# Shaping a minibinder to a Kytococcus DUF2599 protein

How can a small protein cover exposed nonpolar side chains and pair with a strand edge while accommodating the charges scattered among them? This site on a DUF2599 domain-containing protein from Kytococcus poses that problem for a 79-residue minibinder. All structures and binding effects here are computed, and none has been tested by experiment.

Target sequence: MAAAVERPFGEMQLFTQFDAPGRLVAEYRIDMPPGFRIRVLPEAAGVAIEDSRGNLVAGMAPVWARSSSGKNLGTRYVWDEQRGVLAQEIAPSGLLPEDFPVVADPYLGKRLYHKSTISGTKSRYKINAFVTPWGRAWTGRATFGYHRDEVRSQLGGRASWYTGTIREQHYCHVFFGGPTHWEPDYNMESWRRYVSWWRQAQNKCNP

Starting binder: MDNRYGWDVEIVSDNDGDGDEDAELTPEDRESINLLVDLVSEDFGPEDREDVRRQLERQIRRHRRRGRSTIRIRIHREQ

The two are predicted to dock like this:
């Protein structure tokens, strides 16, 4: 059984149910305009769909699959460019008939941030990025560039104010702050010294 | 980024697709719907859970007798 559920902001939740043992592969045919690309992201961060200029069109959540008996199953994405098919493969090892049905459930996300704002002066300012629920859920290291690019795009003519220290603070929030729901938005401050994003975790992304 | 792209998602089936919206859901259909609502809506509020449930019920009524189905995602530029 397969279905698709509409979510807010034009997002989609997709699922495939397997009722019995066998070939546990959920296939999704993806028809795209010319020049669009699918990237299966490293570190199991999911999938990015990019336009011909490399801009993010949509993201897909990290793969997961679960049996009705409560087992979390090994699973991965595989992109077949020639057929235009994204496959989610589920490891069948250790599954018994009583573990079925098994469900695979990709999420198709679109907008990482509602908006981004700047307050203050060029010499001392803050950038606030108002993250969406999808933006909090799609947070692996391989997604950092997409988060950066969307915030920079939302700053418009002041995209150059997204400096190195802003970037590292932002990446720290994406990786550590998003899943924990510390704050309703990500706050980055121009006057903070440059500290690598991974070193900021102990201070709640304040370097 | 001004994301001006949307998508259409279609379930393509071997069936003729003329399901009966008034048809009663089977116990198996209801078990599947309950499982999926629980998995899909783990972080949803009650209102969203009911919306997800209604969408699943509609799709199953339309497609429940098909031999197989494929999900197609068609990405298009919005106007």
């Amino acid at each position: 059984m397969a279905a698709a559920v509409e979510r807010p902001f034009g997002e989609m939740q997709l699922f495939t149910q397997f009722d019995a043992p066998g070939r546990l592969v959920a296939e999704y045919r993806i028809d795209m305009p010319p020049g669009f690309r699918i990237r299966v992201l490293p570190e199991a961060a999911g999938v990015a769909i990019e336009d011909s200029r490399g801009n993010l069109v949509a993201g897909m959540a990290p793969v997961w699959a679960r049996s009705s008996s409560g087992k979390n199953l090994g699973t991965r994405y595989v992109w077949d460019e020639q057929r235009g098919v994204l496959a989610q493969e589920i490891a069948p090892s250790g599954l018994l008939p009583e573990d079925f049905p098994v469900v695979a459930d990709p999420y198709l996300g679109k907008r990482l941030y509602h908006k981004s704002t700047i307050s203050g002066t060029k010499s001392r300012y803050k950038i606030n990025a108002f993250v969406t629920p999808w933006g909090r859920a799609w947070t692996g290291r391989a997604t950092f560039g997409y988060h950066r690019d969307e915030v920079r795009s939302q700053l418009g003519g002041r995209a150059s104010w997204y400096t190195g220290t802003i970037r590292e603070q932002h990446y720290c929030h994406v990786f550590f702050g998003g899943p924990t729901h510390w704050e309703p938005d990500y706050n980055m401050e121009s006057w903070r010294r440059y500290v690598s994003w991974w070193r900021q975790a102990q201070n709640k992304c304040n370097p | 980024m001004d994301n001006r792209y949307g998508w259409d998602v279609e379930i393509v089936s071997d069936n003729d697709g003329d399901g009966d919206e008034d048809a009663e859901l089977t116990p198996e259909d209801r078990e599947s719907i309950n499982l999926l609502v629980d998995l899909v809506s783990e972080d949803f509020g009650p209102e969203d859970r009911e919306d997800v449930r209604r969408q699943l019920e509609r799709q199953i009524r339309r497609h429940r007798r098909r031999g197989r189905s494929t999900i197609r995602i068609r990405i298009h530029r919005e106007q």

Two binder helices lie against the target, flanked by two strands, the second of which pairs with the backbone of target R29 and D31. Each mutant is built from and compared with the current lead, initially this binder. Substitution positions refer to the binder.

## N to D at position 3, I to V at position 60

Predicted affinity is essentially unchanged, so the starting binder stays. D3 trades a hydrogen bond to the target V57 backbone for a salt bridge with target R111, while the shorter V60 only grazes target M1. Gains and losses may cancel.

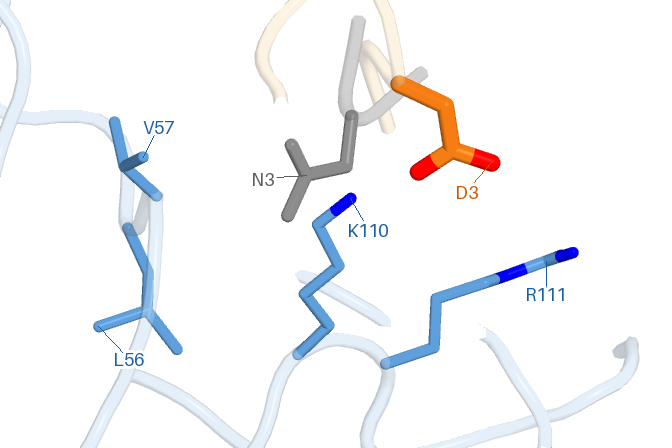
N to D at position 3 near target V57, K110 and R111, with the old side chain gray, the new orange and target residues blue. Throughout, dashed lines are the polar contacts of just the one model drawn; the discussion ignores those that don't recur across predictions.

## N to F at position 3, L to A at position 36

The modelled interaction gets much stronger, and this mutant becomes the current lead. F3 makes no lasting target contact. In the first helix, A36 gives up target V103, keeps F15 and gains a backbone hydrogen bond to Q13. A smaller side chain may let the helix settle closer, though neither substitution is isolated.

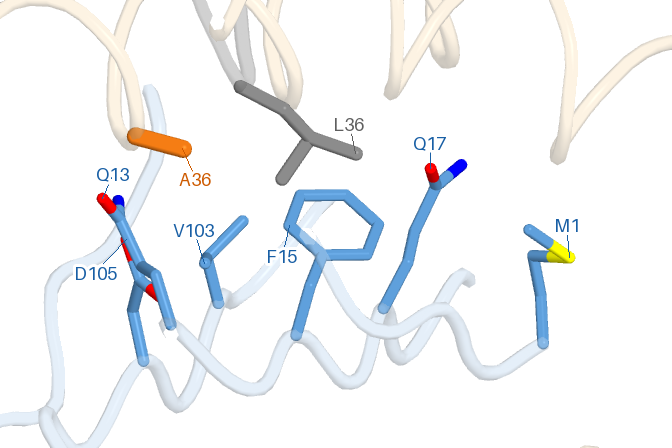
L to A at position 36, beside target Q13, F15 and V103.

## F to N at position 44, I to T at position 60

Computed binding goes down. Binder F44 lies against target P8, Y107 and P133, a ring-lined patch that the small, polar N44 largely vacates. T60 keeps target M1 but loses F15. Both substitutions plausibly sacrifice nonpolar burial.

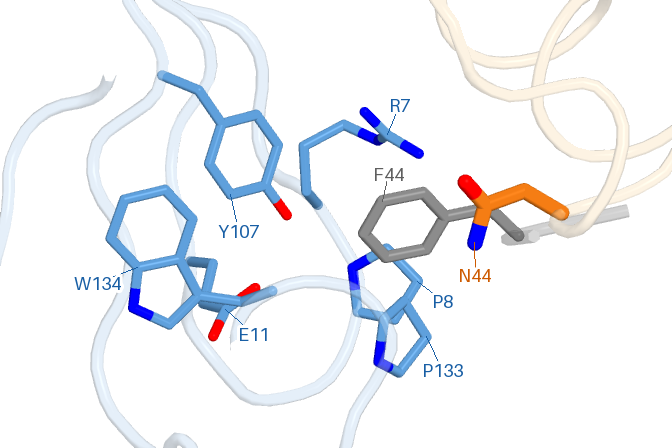
F to N at position 44, near target P8, Y107 and P133.

## D to T at position 29, L to F at position 35

This pair is expected to hurt badly. T29 preserves the hydrogen bond to target Q17, whereas F35 leaves target R66 and V103 for S68. The rigid ring may not fit where leucine does.

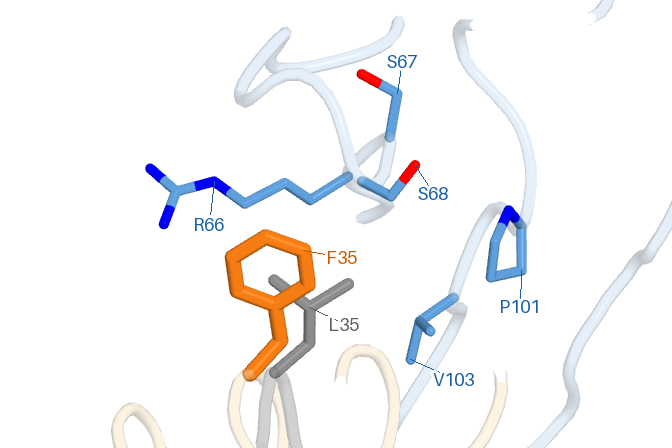
L to F at position 35, with target R66, S68 and V103.

## L to A at position 56, R to Q at position 74

Predicted affinity falls sharply. In the second helix, L56 covers target V5 and F15, but alanine scarcely reaches V5. Since Q74 still rests against target D31, lost hydrophobic contact is the likelier cause.

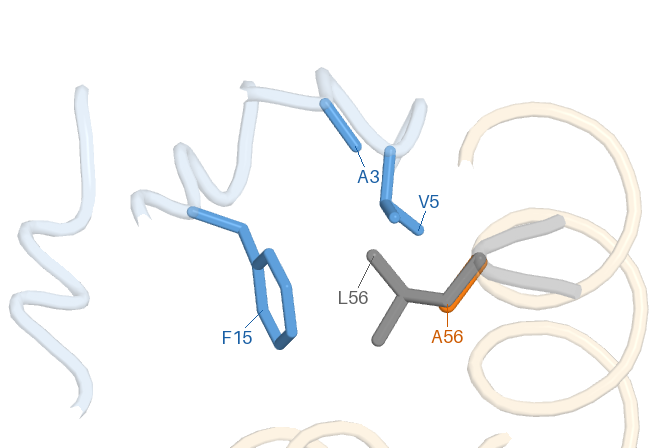
L to A at position 56, facing target V5 and F15.

## A to L at position 36, F to V at position 44

The mutant is predicted to bind worse. L36 regains target V103 but forfeits the hydrogen bond to Q13, and V44 falls short of target Y107 and P133. Either change could be responsible.

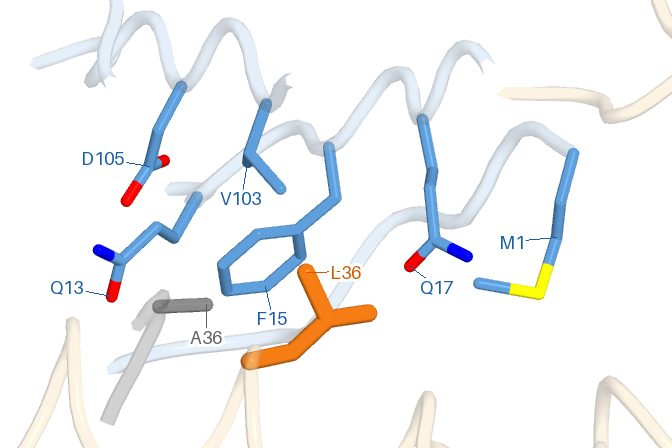
A to L at position 36, among target Q13, F15 and V103.

## F to I at position 44, D to A at position 48

The modelled interaction gets weaker. I44 contacts target R7 instead of Y107 and P133, suggesting that a branched side chain replaces the ring poorly. A48 also removes a salt bridge with that arginine.

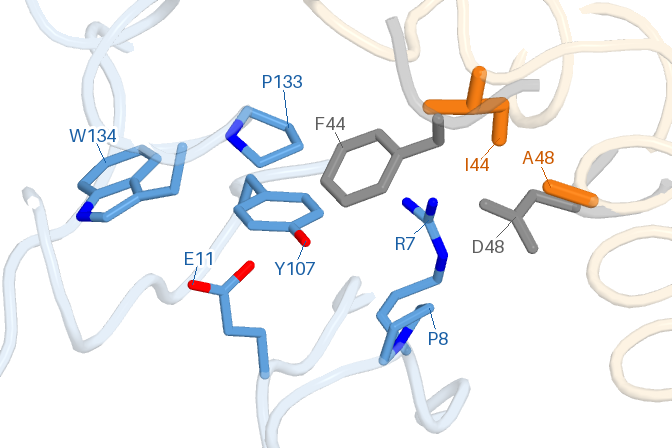
F to I at position 44 and D to A at position 48, near target R7, Y107 and P133.

## D to W at position 43, Q to I at position 59

Predicted affinity rises, making this mutant the current lead. D43 touches target P133 and pairs with R136; the broad indole of W43 instead spreads over target A61, P62, W134 and A137. I59 retains target A3 but loses a hydrogen bond to the A4 backbone. Added nonpolar burial may outweigh the lost polar bonds.

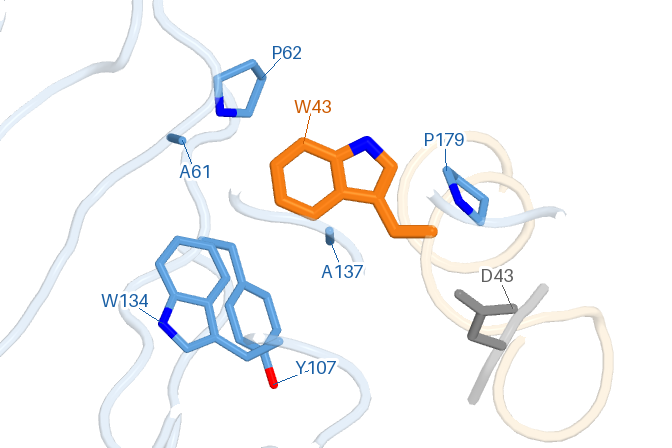
D to W at position 43, near target A61, P62, W134 and A137, with the old binder overlaid on the new pose.

## Y to W at position 5, E to R at position 42

Computed binding drops steeply. In the first strand, W5 keeps target F36 and V57 while exchanging D51 for P33. The current lead's E42 forms a salt bridge with target R66, which R42 cannot, and it leans on target W64 instead. Charge reversal is the more obvious suspect.

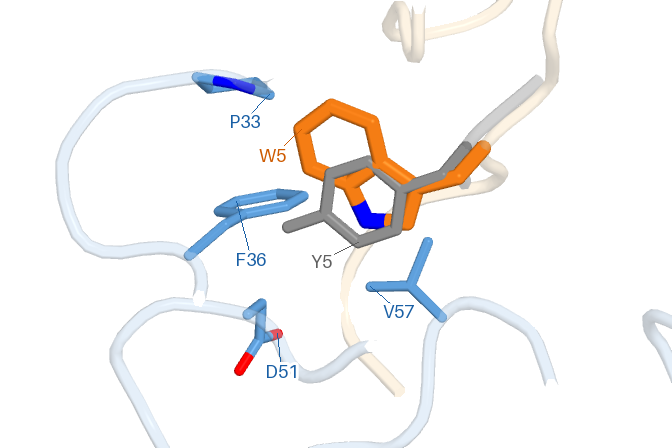
Y to W at position 5, with target P33, F36, D51 and V57.

## M to F at position 1, W to D at position 43

The mutant is predicted to bind much worse. Binder M1 has no stable contact, and F1 merely brushes target S153. D43 hydrogen-bonds to target H181 but abandons the surface that tryptophan covers, consistent with that burial mattering.

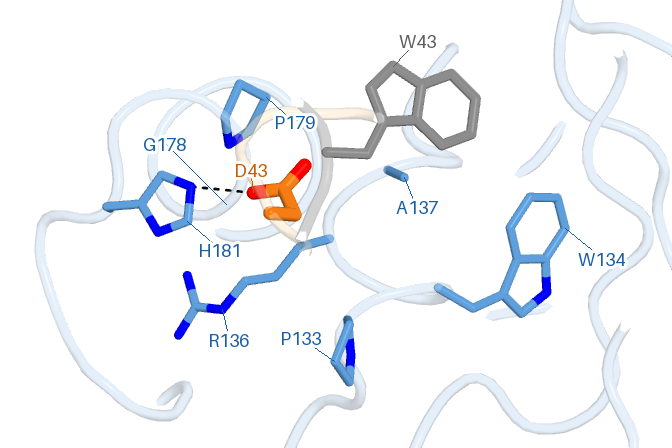
W to D at position 43, near target W134, R136, A137 and H181.

## Y to W at position 5, W to I at position 7

Computed binding holds about level, and the current lead stays. W5 again reaches target P33. I7 keeps target L108 and K110 but loses A58 and the hydrogen bond to the G10 backbone. W5 is tolerated here, pointing toward R42 as the cause of the earlier loss.

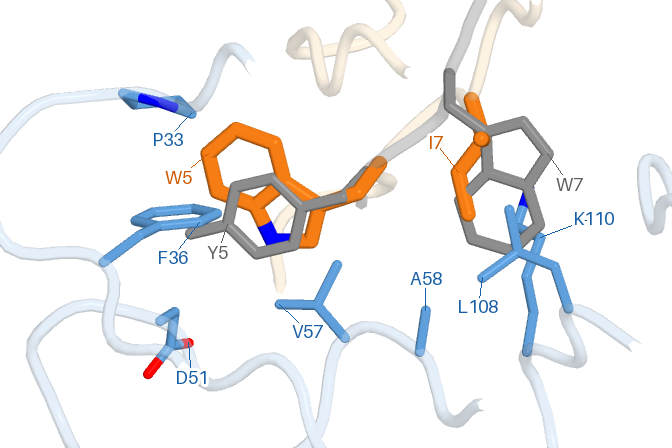
Y to W at position 5 and W to I at position 7, along target F36, V57, L108 and K110.

## M to F at position 1, E to R at position 42

Predicted affinity falls a long way. F1 again makes little contact, while R42 puts a positive charge beside target R66, replacing attraction with repulsion. Both R42 mutants fare poorly, though each carries another substitution.

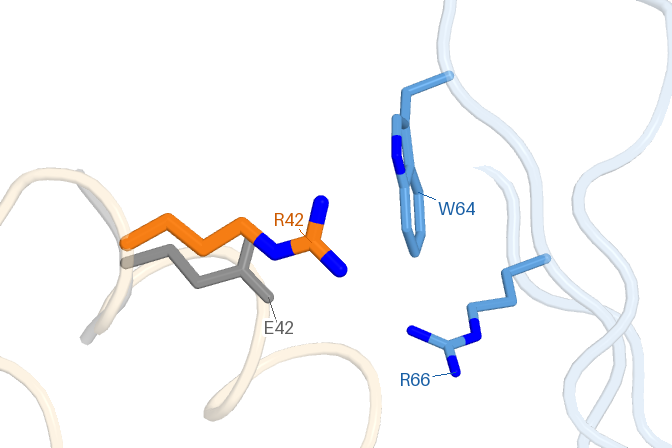
E to R at position 42, beside target W64 and R66.

## F to D at position 3, I to P at position 11

These substitutions are expected to hurt. D3 gains a salt bridge with target R111, but P11 loses isoleucine's contact with target A3. Proline lacks a backbone NH and may distort the first strand.

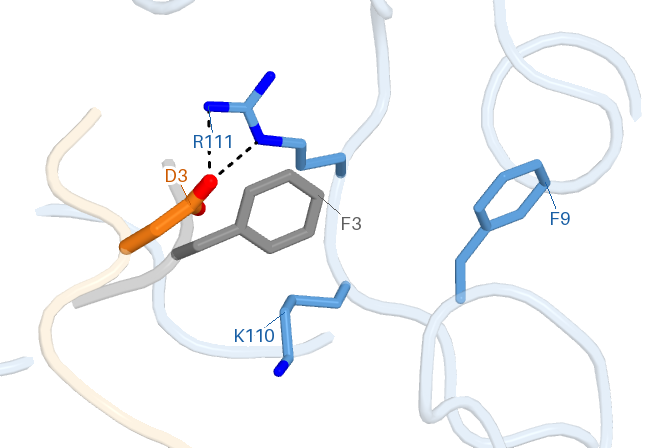
F to D at position 3, near target K110 and R111.

## S to I at position 32, V to D at position 40

The modelled interaction gets far weaker. I32 loses serine's hydrogen bond to target Q17 and its contact with F15. D40 adds a salt bridge with target R7 and a hydrogen bond to Q13, but these may not repay stripping water from a carboxylate.

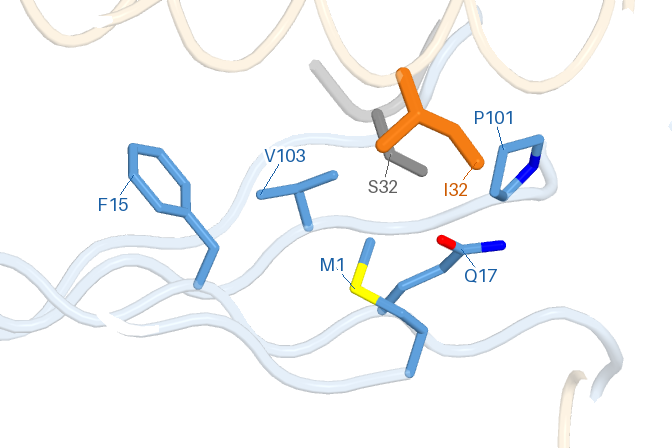
S to I at position 32, with target F15, Q17 and P101.

## E to Y at position 31, I to T at position 73

Computed binding goes down substantially. Y31 shifts from target P101 to S68. T73 preserves the strand pairing but loses isoleucine's contacts with target I30 and L108, suggesting that backbone bonds need nonpolar support here.

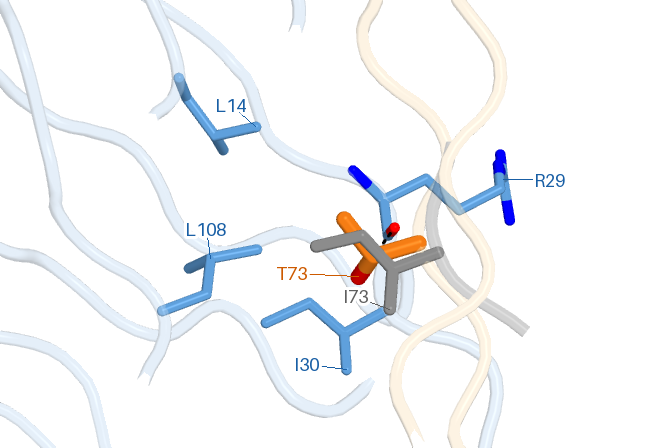
I to T at position 73, near target R29, I30 and L108.

## F to L at position 3, V to K at position 40

The mutant is predicted to bind far worse. Neither residue at position 3 holds a target contact. K40 keeps target Q13, reaches Y107 and hydrogen-bonds to the D105 backbone. As with aspartate, burying a charge may cost more than the new contacts return.

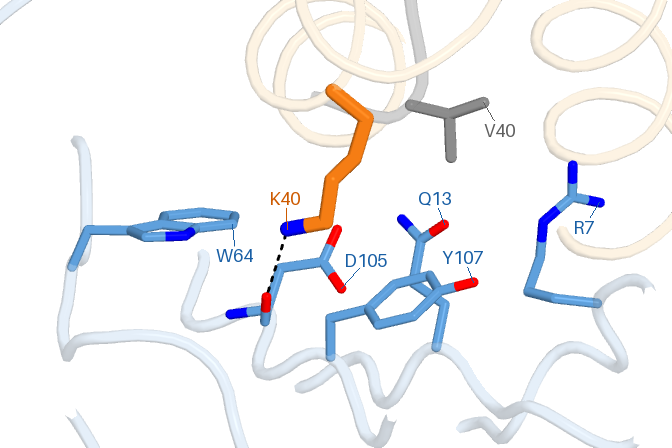
V to K at position 40, among target Q13, D105 and Y107.

## F to L at position 44, S to V at position 69

Predicted affinity falls markedly. L44 still touches target Y107 and P133, while V69 rests on target A2 without serine's hydrogen bond to its backbone. These modest contact changes do not readily explain so large a loss.

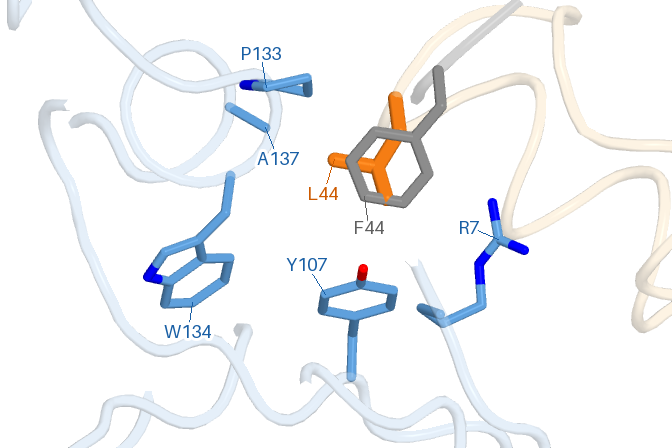
F to L at position 44, facing target Y107 and P133.

## The resulting design

The best design carries N to F at position 3, L to A at position 36, D to W at position 43 and Q to I at position 59. It is predicted to bind far better than the starting binder, with a confidently modelled interface.

Final binder: MDFRYGWDVEIVSDNDGDGDEDAELTPEDRESINLAVDLVSEWFGPEDREDVRRQLERIIRRHRRRGRSTIRIRIHREQ

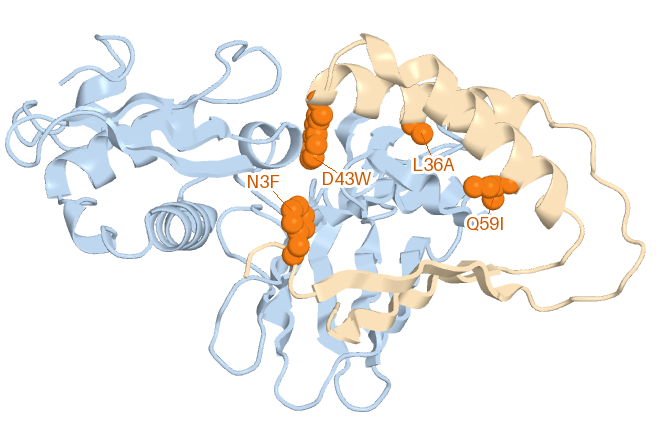
The final complex, target pale blue and binder pale orange, with side chains that differ from the start as orange spheres.

## What this target asks of a binder

Because substitutions come in pairs, preferences at single positions are inferences. The predictions favor aromatic side chains at the end of the first helix: W43 over target P62 and W134, and F44 against target Y107 and P133. They favor aliphatic L35, L56 and I73 against target V103, F15 and L108 respectively, with a small residue at position 36 and an uncharged one at 40.

Polar groups appear most useful where they have partners: binder E42 and D48 opposite target R66 and R7, S32 beside target Q17, and the second strand's backbone along target R29 and D31. Positions 5 and 7 seem to allow some hydrophobic variation.

The models argue against positive charge at 42, either charge at 40, a ring at 35, proline at 11, and smaller side chains at 43, 44, 56 or 73. A new salt bridge alone does not ensure higher predicted affinity.